A tryptophan on a loop of the target, an RNA-binding protein from Alkalibacillus, stood out at this site: the starting nanobody met it with CDR1, CDR3 and framework alike. All structures and binding effects described here were predicted by computation, and none was measured.

Target sequence: MNEDLVKNFWHKFVQENPQLADENTPYTSWAFGSNEEQARELLDLVKSGDKTATCSLYRMYEVEDAPLPTEGEFNVITDWSGNPEAVTRTTDLDIIPFLAVPEDFAEKEGEGDKSYEYWHDAHVEFFTEELKSINEEFEDDLPVVCEQFELLYKE

Starting nanobody: EVKLVESGGGLVQPGGSLRLSCAASGFRSINIISGWYRQTPGKQRDLVADITISGSTNYGDSVKGRFTISRDNTKNTVYLQMNSLKPEDTAVYYCARHGYGNRINNAYWGQGTQVTVSS

Predicted starting complex, target first:
């Protein structure tokens, strides 16, 4: 992570929006997707307002020994190269089996035609490849971390 | 303790060559894409090249045909062979390993190595 780029972006955000946060408010920074093209596509969906949710495998939090996200958490979203372009805030968090993810959540992820079928097939493929990296197999009852978020700032 | 260490940077004349190395250690999961990025002062970071675990490669337009990314899995090391160097290639070069773009599998970055192309 290039801390100077993200820190400067955060500074600009808080200077323009002092009612939302200050320099010391905690945030995390990350990119969507699994390659440069996908990261660009998903980030653009966030910036347009079409994407307001994201889904990740609970198993990967366990593997990385990482804290779960929390409601109210701020996120600086970057492209694949770490260049920041948006600030979001997590508004909802649910941990449910993948097969139980509701259709309206899938629509909020904004991908493709926004259908559940598109979302489902894309995420089966994405999660299958992710689990291969730890020598595990996809099962449709695996827990997923379902986050909803609001866009607060973009450039 | 995840660690990426770049090496091989330095000063080189136009038309010359350098080979950068990025040695990785301490990863708990397999980050599936390894890559090289570069940044000049005051500018955004640009993709130079990346390589997937399966060996598929992608290059930035300005370096196609001149640079080659490769990987030695036995040494957990990714290389960037840079030929026909130009002054415009002067930058700090970073290696990174990306997982999928979930917040958990976000990229890990090295500290950078300077490449300077100048007569």
């Amino acid at each position: 992570m290039n801390e100077d780029l993200v820190k400067n972006f955060w500074h600009k955000f808080v200077q323009e929006n002092p009612q939302l946060a200050d320099e010391n408010t905690p945030y995390t920074s990350w990119a969507f997707g699994s390659n440069e093209e996908q990261a660009r596509e998903l980030l653009d969906l966030v910036k347009s307002g079409d994407k307001t949710a994201t889904c990740s495998l609970y198993r990967m939090y366990e593997v990385e020994d990482a804290p779960l996200p929390t409601e109210g958490e701020f996120n600086v979203i970057t492209d694949w190269s770490g260049n920041p372009e948006a600030v979001t805030r997590t508004t909802d968090l649910d941990i449910i089996p993948f097969l139980a993810v509701p259709e309206d959540f899938a629509e909020k992820e904004g991908e493709g035609d926004k259908s559940y079928e598109y979302w489902h097939d894309a995420h089966v493929e994405f999660f299958t490849e992710e689990l291969k990296s730890i020598n595990e197999e996809f099962e449709d009852d695996l827990p997923v971390v379902c986050e909803q978020f609001e866009l607060l700032y973009k450039e | 303790e995840v660690k990426l260490v770049e090496s091989g940077g330095g000063l080189v004349q136009p038309g010359g060559s350098l080979r950068l190395s990025c040695a990785a250690s301490g990863f708990r999961s397999i980050n599936i894409i390894s890559g090289w990025y570069r940044q000049t002062p005051g500018k955004q970071r640009d993709l130079v090249a990346d390589i997937t675990i399966s060996g598929s490669t992608n290059y930035g337009d300005s370096v196609k045909g001149r640079f080659t990314i490769s990987r030695d899995n036995t040494k957990n090391t990714v290389y960037l062979q840079m030929n026909s160097l130009k002054p415009e290639d002067t930058a700090v070069y970073y290696c990174a390993r990306h997982g999928y773009g979930n917040r958990i599998n976000n990229a890990y970055w090295g500290q950078g190595t300077q490449v300077t192309v100048s007569s």

Numbering runs sequentially along each chain and follows no antibody scheme. That tryptophan was target Trp80. CDR3 also reached helical stretches of the target at Met60 to Glu64 and Phe126 to Glu130. Each variant was made by editing the template, the best binder up to that point.

## Asp50Phe

Binder Asp50, in CDR2, only grazed target Trp80. With phenylalanine there, computed binding went down sharply. No reliable pose emerged, so contacts could not explain the loss, though the ring may have lacked room.

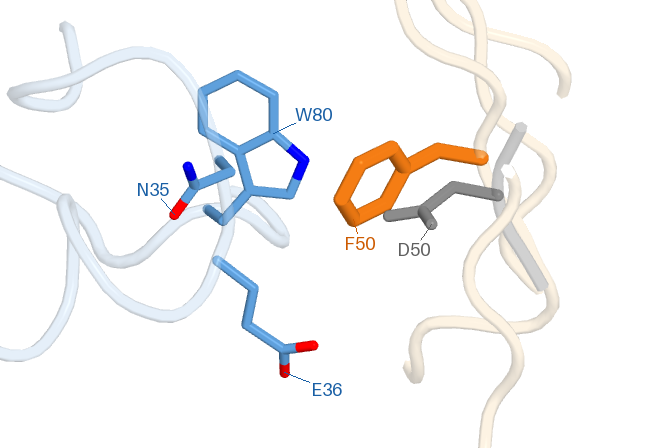
Asp50Phe, with the old side chain in gray, the new one in orange, and target Asn35, Glu36 and Trp80 in blue. The close-ups each come from a single predicted structure, whose polar contacts are dashed; the text counts only contacts that most of the models share.

## Ile104Val

In CDR3, Ile104 rested against target Met60, Tyr61, Glu64 and Ala66. Shortening it to valine was predicted to stabilize the complex, and this variant became the template. Valine kept those partners except Ala66, while binder Arg45 left target Asn2. These losses did not account for the gain.

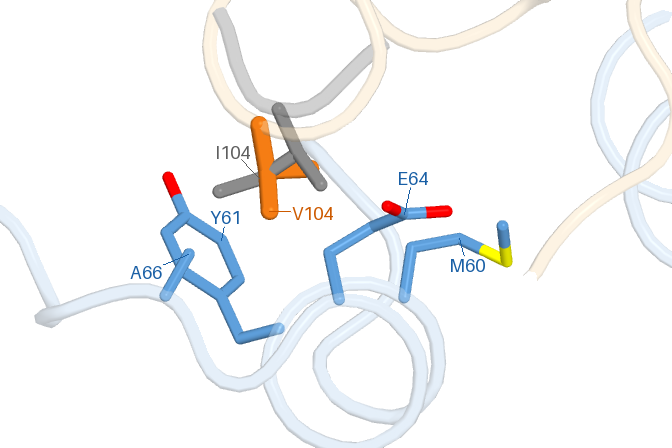
Ile104Val beside target Met60, Tyr61, Glu64 and Ala66.

## Ile30Ala/Gly99Lys/Arg103Ala

Ile30 in CDR1 touched target Ser133, and Gly99 in CDR3 brushed target Trp80. Binder Arg103 lay against target Trp30, Tyr61 and Pro69, with salt bridges to Glu73 and Glu147 and hydrogen bonds to Asn75 and Thr90. Computed binding went down when all three were replaced.

Lys99 gained a salt bridge to target Glu64, but Ala30 hardly reached Ser133 and Ala103 kept only Tyr61. Losing the arginine's network probably outweighed the new charge pair.

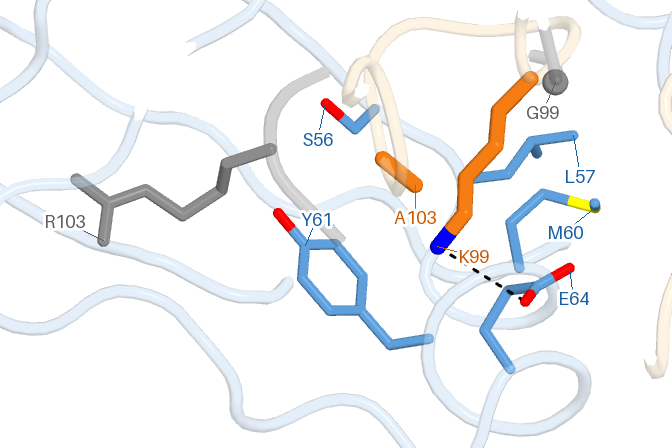
Arg103Ala and Gly99Lys near target Met60, Tyr61 and Glu64, with the old binder laid onto the new pose.

## Ile30Leu/Gly99Arg/Gly101Arg

This variant changed binder Ile30 and Gly99, next to target Ser133 and Trp80 respectively, along with CDR3's Gly101, whose backbone hydrogen-bonded to target Glu130. It was predicted to destabilize the complex severely and gave no dependable pose. Arginines in place of glycines may have crowded the loop or restricted its shape.

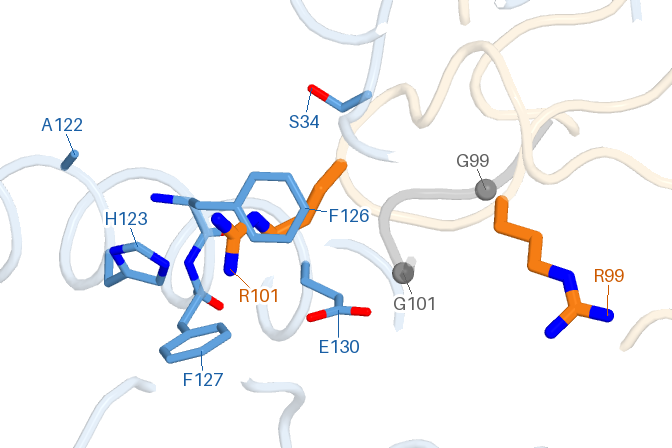
Gly101Arg and Gly99Arg laid onto the earlier design's pose, near target Ser34, Phe126, Phe127 and Glu130.

## Val104Lys

The template's Val104 sat against target Met60, Tyr61 and Glu64. Lysine left computed binding essentially unchanged, and valine stayed. In a shifted pose, Lys104 formed a salt bridge with target Glu73, which may have offset the packing it gave up.

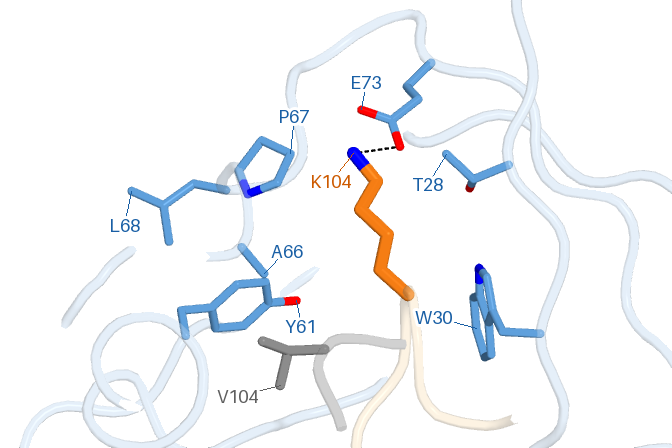
Val104Lys among target Trp30, Tyr61, Ala66 and Glu73.

## His98Gln/Arg103Pro/Asn106Asp

Within CDR3, His98 leaned on target Trp80, Arg103 held its aromatic and acidic partners, and Asn106 touched target Trp30 and bonded to the Ala31 backbone. Together, the edits were predicted to destabilize the complex.

Gln98 stayed on Trp80 and added a hydrogen bond to its backbone, while Asp106 moved to target Thr28 and Ser29. Pro103 retained only Trp30. New hydrogen bonds here and elsewhere apparently could not replace the arginine's interactions.

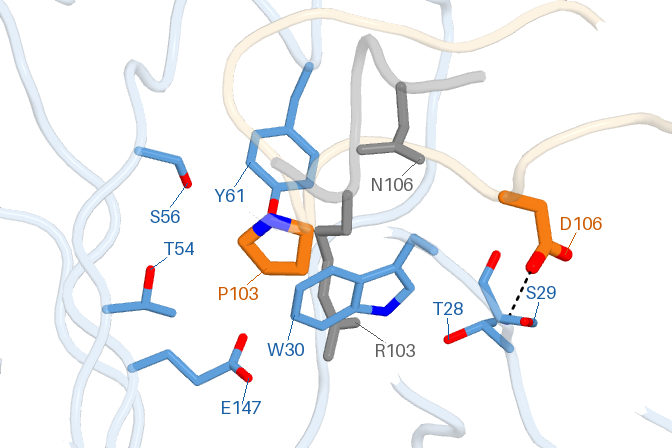
Arg103Pro and Asn106Asp with target Thr28, Ser29, Trp30, Tyr61 and Glu147.

## Gly101Lys

Binder Gly101, bonded through its backbone to target Glu130, was now edited alone. Computed binding went down steeply. Lysine nevertheless kept that bond, added one to the backbone of target Cys55, and contacted Ser56, Phe126 and Glu130. Burying a long, charged side chain may have cost more than those contacts returned.

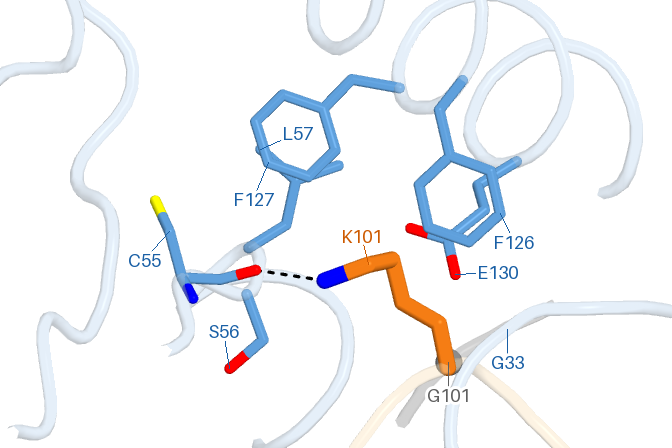
Gly101Lys near target Cys55, Ser56, Phe126 and Glu130.

## Ile30Leu/Asn102Leu/Arg103Phe

Asn102 in CDR3 touched target Phe32 and hydrogen-bonded to Thr54 and the Gly33 backbone. It was replaced along with binder Ile30, on target Ser133, and the salt-bridging Arg103. The combination sent computed binding down.

Leu30 scarcely met Ser133, Leu102 lay against target Phe126, and Phe103 contacted target Trp30, Thr54, Ser56 and Tyr61. Binder Val104 also lost target Met60 and Glu64. Hydrophobic packing seemed a poor substitute for the polar interactions removed.

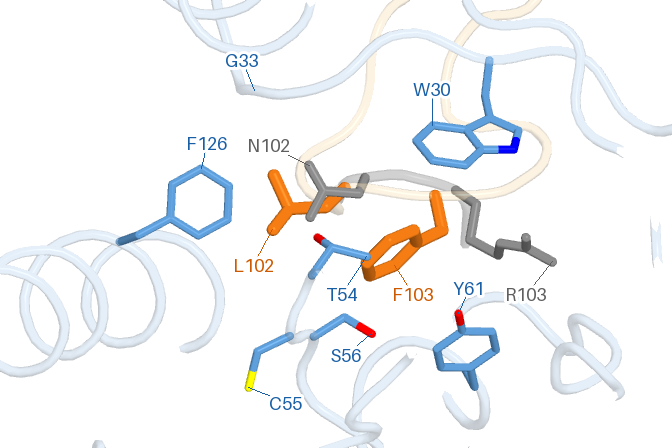
Arg103Phe and Asn102Leu with target Trp30, Thr54, Ser56, Tyr61 and Phe126.

## His98Trp

Binder His98, against target Trp80, was enlarged to tryptophan. The edit was predicted to destabilize the complex greatly. The new ring kept Trp80 and reached target Ala31, while binder Ile32 lost target Ser34. The contacts gave no clear cause, but rigid bulk may have strained the fit.

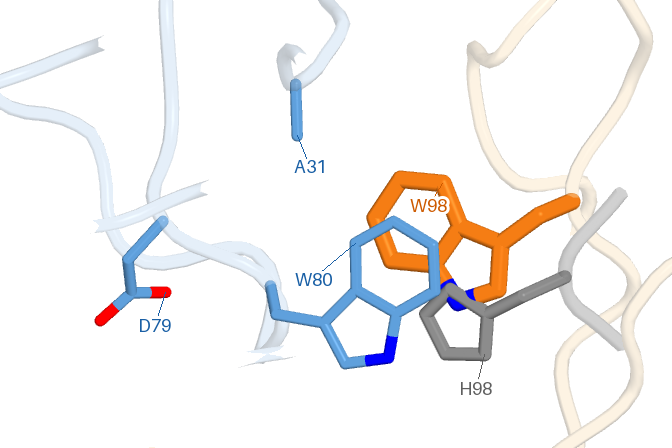
His98Trp beside target Ala31, Asp79 and Trp80.

## His98Tyr

Tyrosine was next placed at the same position facing target Trp80. Here too, computed binding went far down. Tyr98 kept the packing and even bonded to the Trp80 backbone, suggesting that a larger aromatic ring carried a cost the contacts did not reveal.

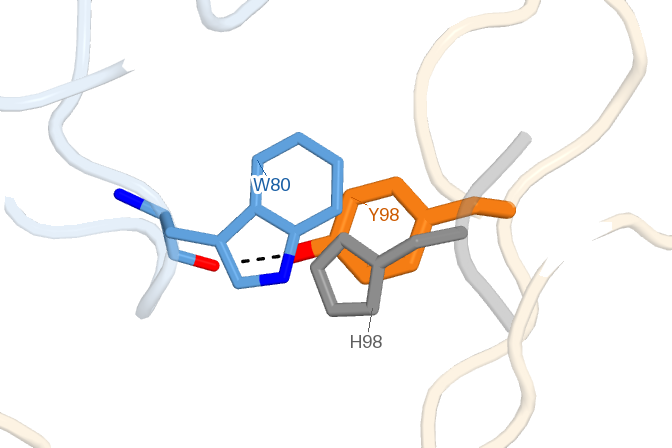
His98Tyr against target Trp80.

## Ile30Arg/His98Arg/Tyr100Leu

Binder Ile30 and His98 touched target Ser133 and Trp80 respectively, while CDR3's Tyr100 lay across target Ser34, Glu129, Glu130 and Ser133. With all three edited, computed binding went up, making this the new template.

The pose shifted. Arg30 reached target Val63, Arg98 lay along Trp80 and bonded to its backbone, and Leu100 held Ser34 through packing and a backbone hydrogen bond. Flexible arginine may fit beside Trp80 where large rings did not, although no edit could be credited alone.

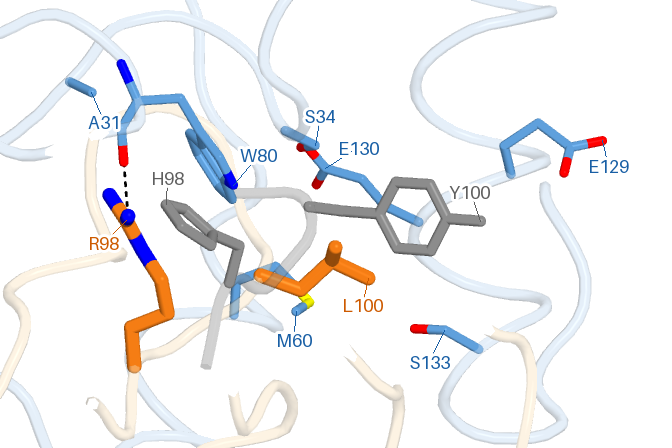
Tyr100Leu and His98Arg with target Ser34, Trp80, Glu129, Glu130 and Ser133.

## Leu100Phe/Gly101Asn/Asn105Gly

In the new template's CDR3, Leu100 held target Ser34 and Gly101 made only glancing contacts. Asn105 touched target Ala31 and Trp80 and bonded to the Ala31 and Gly33 backbones. The edits were predicted to stabilize the complex, and all were carried forward.

Phe100 spread over target Ser34, Phe126, Glu129 and Glu130, while Asn101 bonded to target Ser56 and touched Phe126. Gly105 made little contact, but binder Asn102 now held the former partners of Asn105. In CDR1, Ser29 bonded to target Glu64, and Asn31 engaged target Met60 and Ser133. The gain plausibly came from this joint rearrangement, with short, neutral asparagine fitting at 101 where lysine had not.

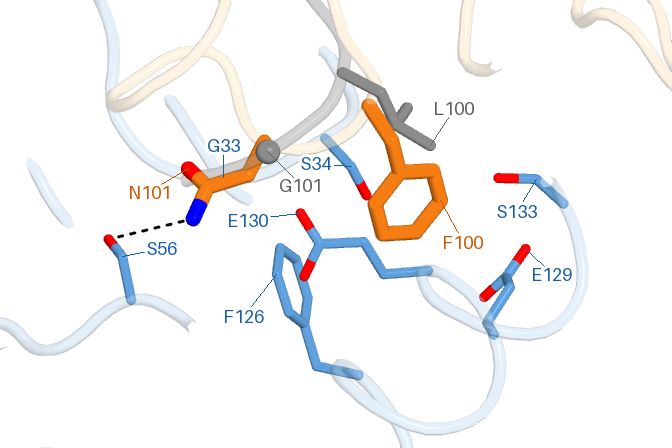
Leu100Phe and Gly101Asn with target Ser34, Ser56, Phe126, Glu129 and Glu130.

## Ser29Asn/Arg98Ser/Asn102Trp

Each replaced residue hydrogen-bonded to the target: Ser29 to Glu64, Arg98 to Trp80, and Asn102 to Ala31 and Gly33. Computed binding went down for this variant.

As the pose moved, Asn29 bonded to target Glu64 and Ser133, and Ser98 hardly reached Trp80. Trp102 kept the Gly33 bond but left Ala31 and Trp80 for the surface that binder Phe100 had covered. A looser hold around Trp80 was a likely cause.

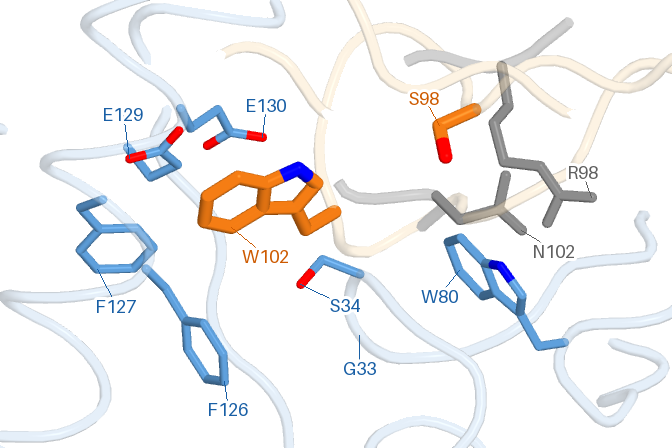
Asn102Trp and Arg98Ser with target Gly33, Ser34, Trp80, Phe126 and Glu130.

## Arg30Tyr/Ile33Thr/Phe100Met

In CDR1, Arg30 now only skimmed target Ser133, and Ile33 rested on target Trp80. Binder Phe100 spanned target Ser34 and the Phe126 helix. Replacing them was predicted to destabilize the complex markedly.

Tyr30 found no lasting partner, Thr33 barely reached Trp80, and Met100 turned to target Met60 and Glu64. Binder Ser29 and Asn31 lost their hydrogen bonds too. Thinner packing at both Trp80 and Phe126 probably contributed.

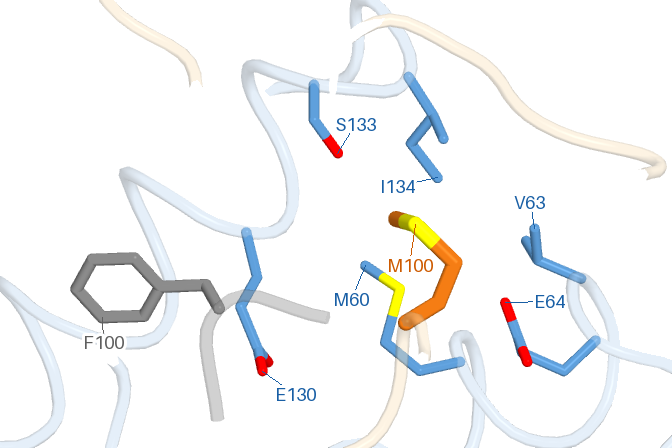
Phe100Met near target Met60, Glu64, Glu130 and Ser133, with the old binder laid onto the new pose.

## Gly99Arg/Phe100Asn/Asn102Thr

Binder Gly99 lightly touched target Glu64, Phe100 covered the target's Phe126 helix, and Asn102 bridged target Ala31, Gly33 and Trp80. After these edits, computed binding went down a long way.

Arg99 gained a salt bridge to Glu64 and a bond to target Ser133, both partners that CDR1 lost. Asn100 kept only target Ser34 and Glu130, and Thr102 only the Ala31 bond. Again, a new charge pair seemed unable to repay the lost contacts.

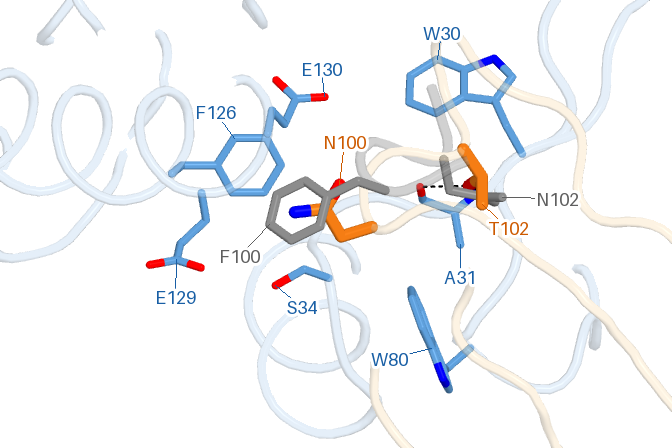
Phe100Asn and Asn102Thr with target Ala31, Ser34, Trp80, Phe126 and Glu130.

## Asn102Trp/Arg103Met/Val104Tyr

Binder Asn102 held target Ala31, Gly33 and Trp80. Beside it, Arg103 touched target Trp30 and Pro69 and paired with Glu147, and Val104 sat on the target's Met60 helix. The variant was predicted to destabilize the complex strongly.

In an altered pose, Trp102 moved to target Tyr61, Glu64 and Ala66, Met103 had no stable contact, and Tyr104 just brushed Trp30. Binder Phe100 also lost target Phe126 and Glu129, suggesting that the whole loop had been unseated.

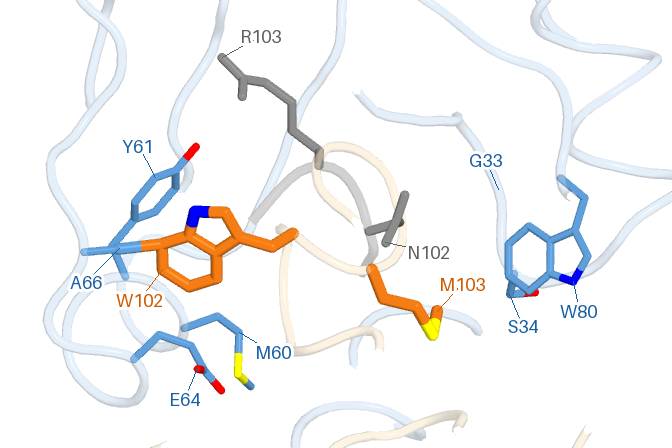
Asn102Trp and Arg103Met with target Gly33, Tyr61, Glu64, Ala66 and Trp80.

## The final design and the target's preferences

The best design was the template produced by Leu100Phe/Gly101Asn/Asn105Gly. Relative to the start it carried Ile30Arg/His98Arg/Tyr100Phe/Gly101Asn/Ile104Val/Asn105Gly. Computed binding had gone up greatly, and the interface was modelled with confidence.

Final nanobody: EVKLVESGGGLVQPGGSLRLSCAASGFRSRNIISGWYRQTPGKQRDLVADITISGSTNYGDSVKGRFTISRDNTKNTVYLQMNSLKPEDTAVYYCARRGFNNRVGNAYWGQGTQVTVSS

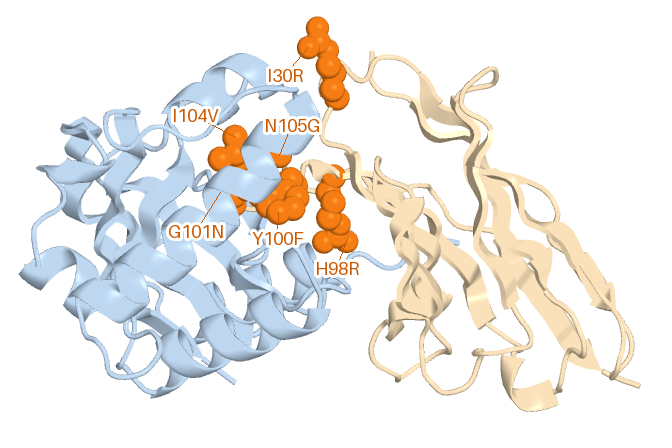
The whole final complex, with the target pale blue, the binder pale orange, and side chains that differ from the start as orange spheres.

The predictions favor a binder that surrounds target Trp80, here with Ile33, Tyr37, Asp50, Arg98 and Asn102, while its framework covers target Ser81 and Asn83. In CDR3 they favor phenylalanine at 100 against the target's Phe126 helix and compact hydrogen-bonding side chains at 101 and 102. They also favor arginine at 103, reaching target Trp30 and Glu147, and valine at 104 on the Met60 helix, although lysine did about as well. The choices at 98 and 100 to 103 rest mostly on combined edits, so their individual worth is less certain.

The clearest things to avoid, each predicted to be very costly alone, are phenylalanine at 50, tryptophan or tyrosine at 98, and lysine at 101. Every variant that removed binder Arg103, Asn102 or Phe100 also lowered computed binding, even when it gained contacts elsewhere.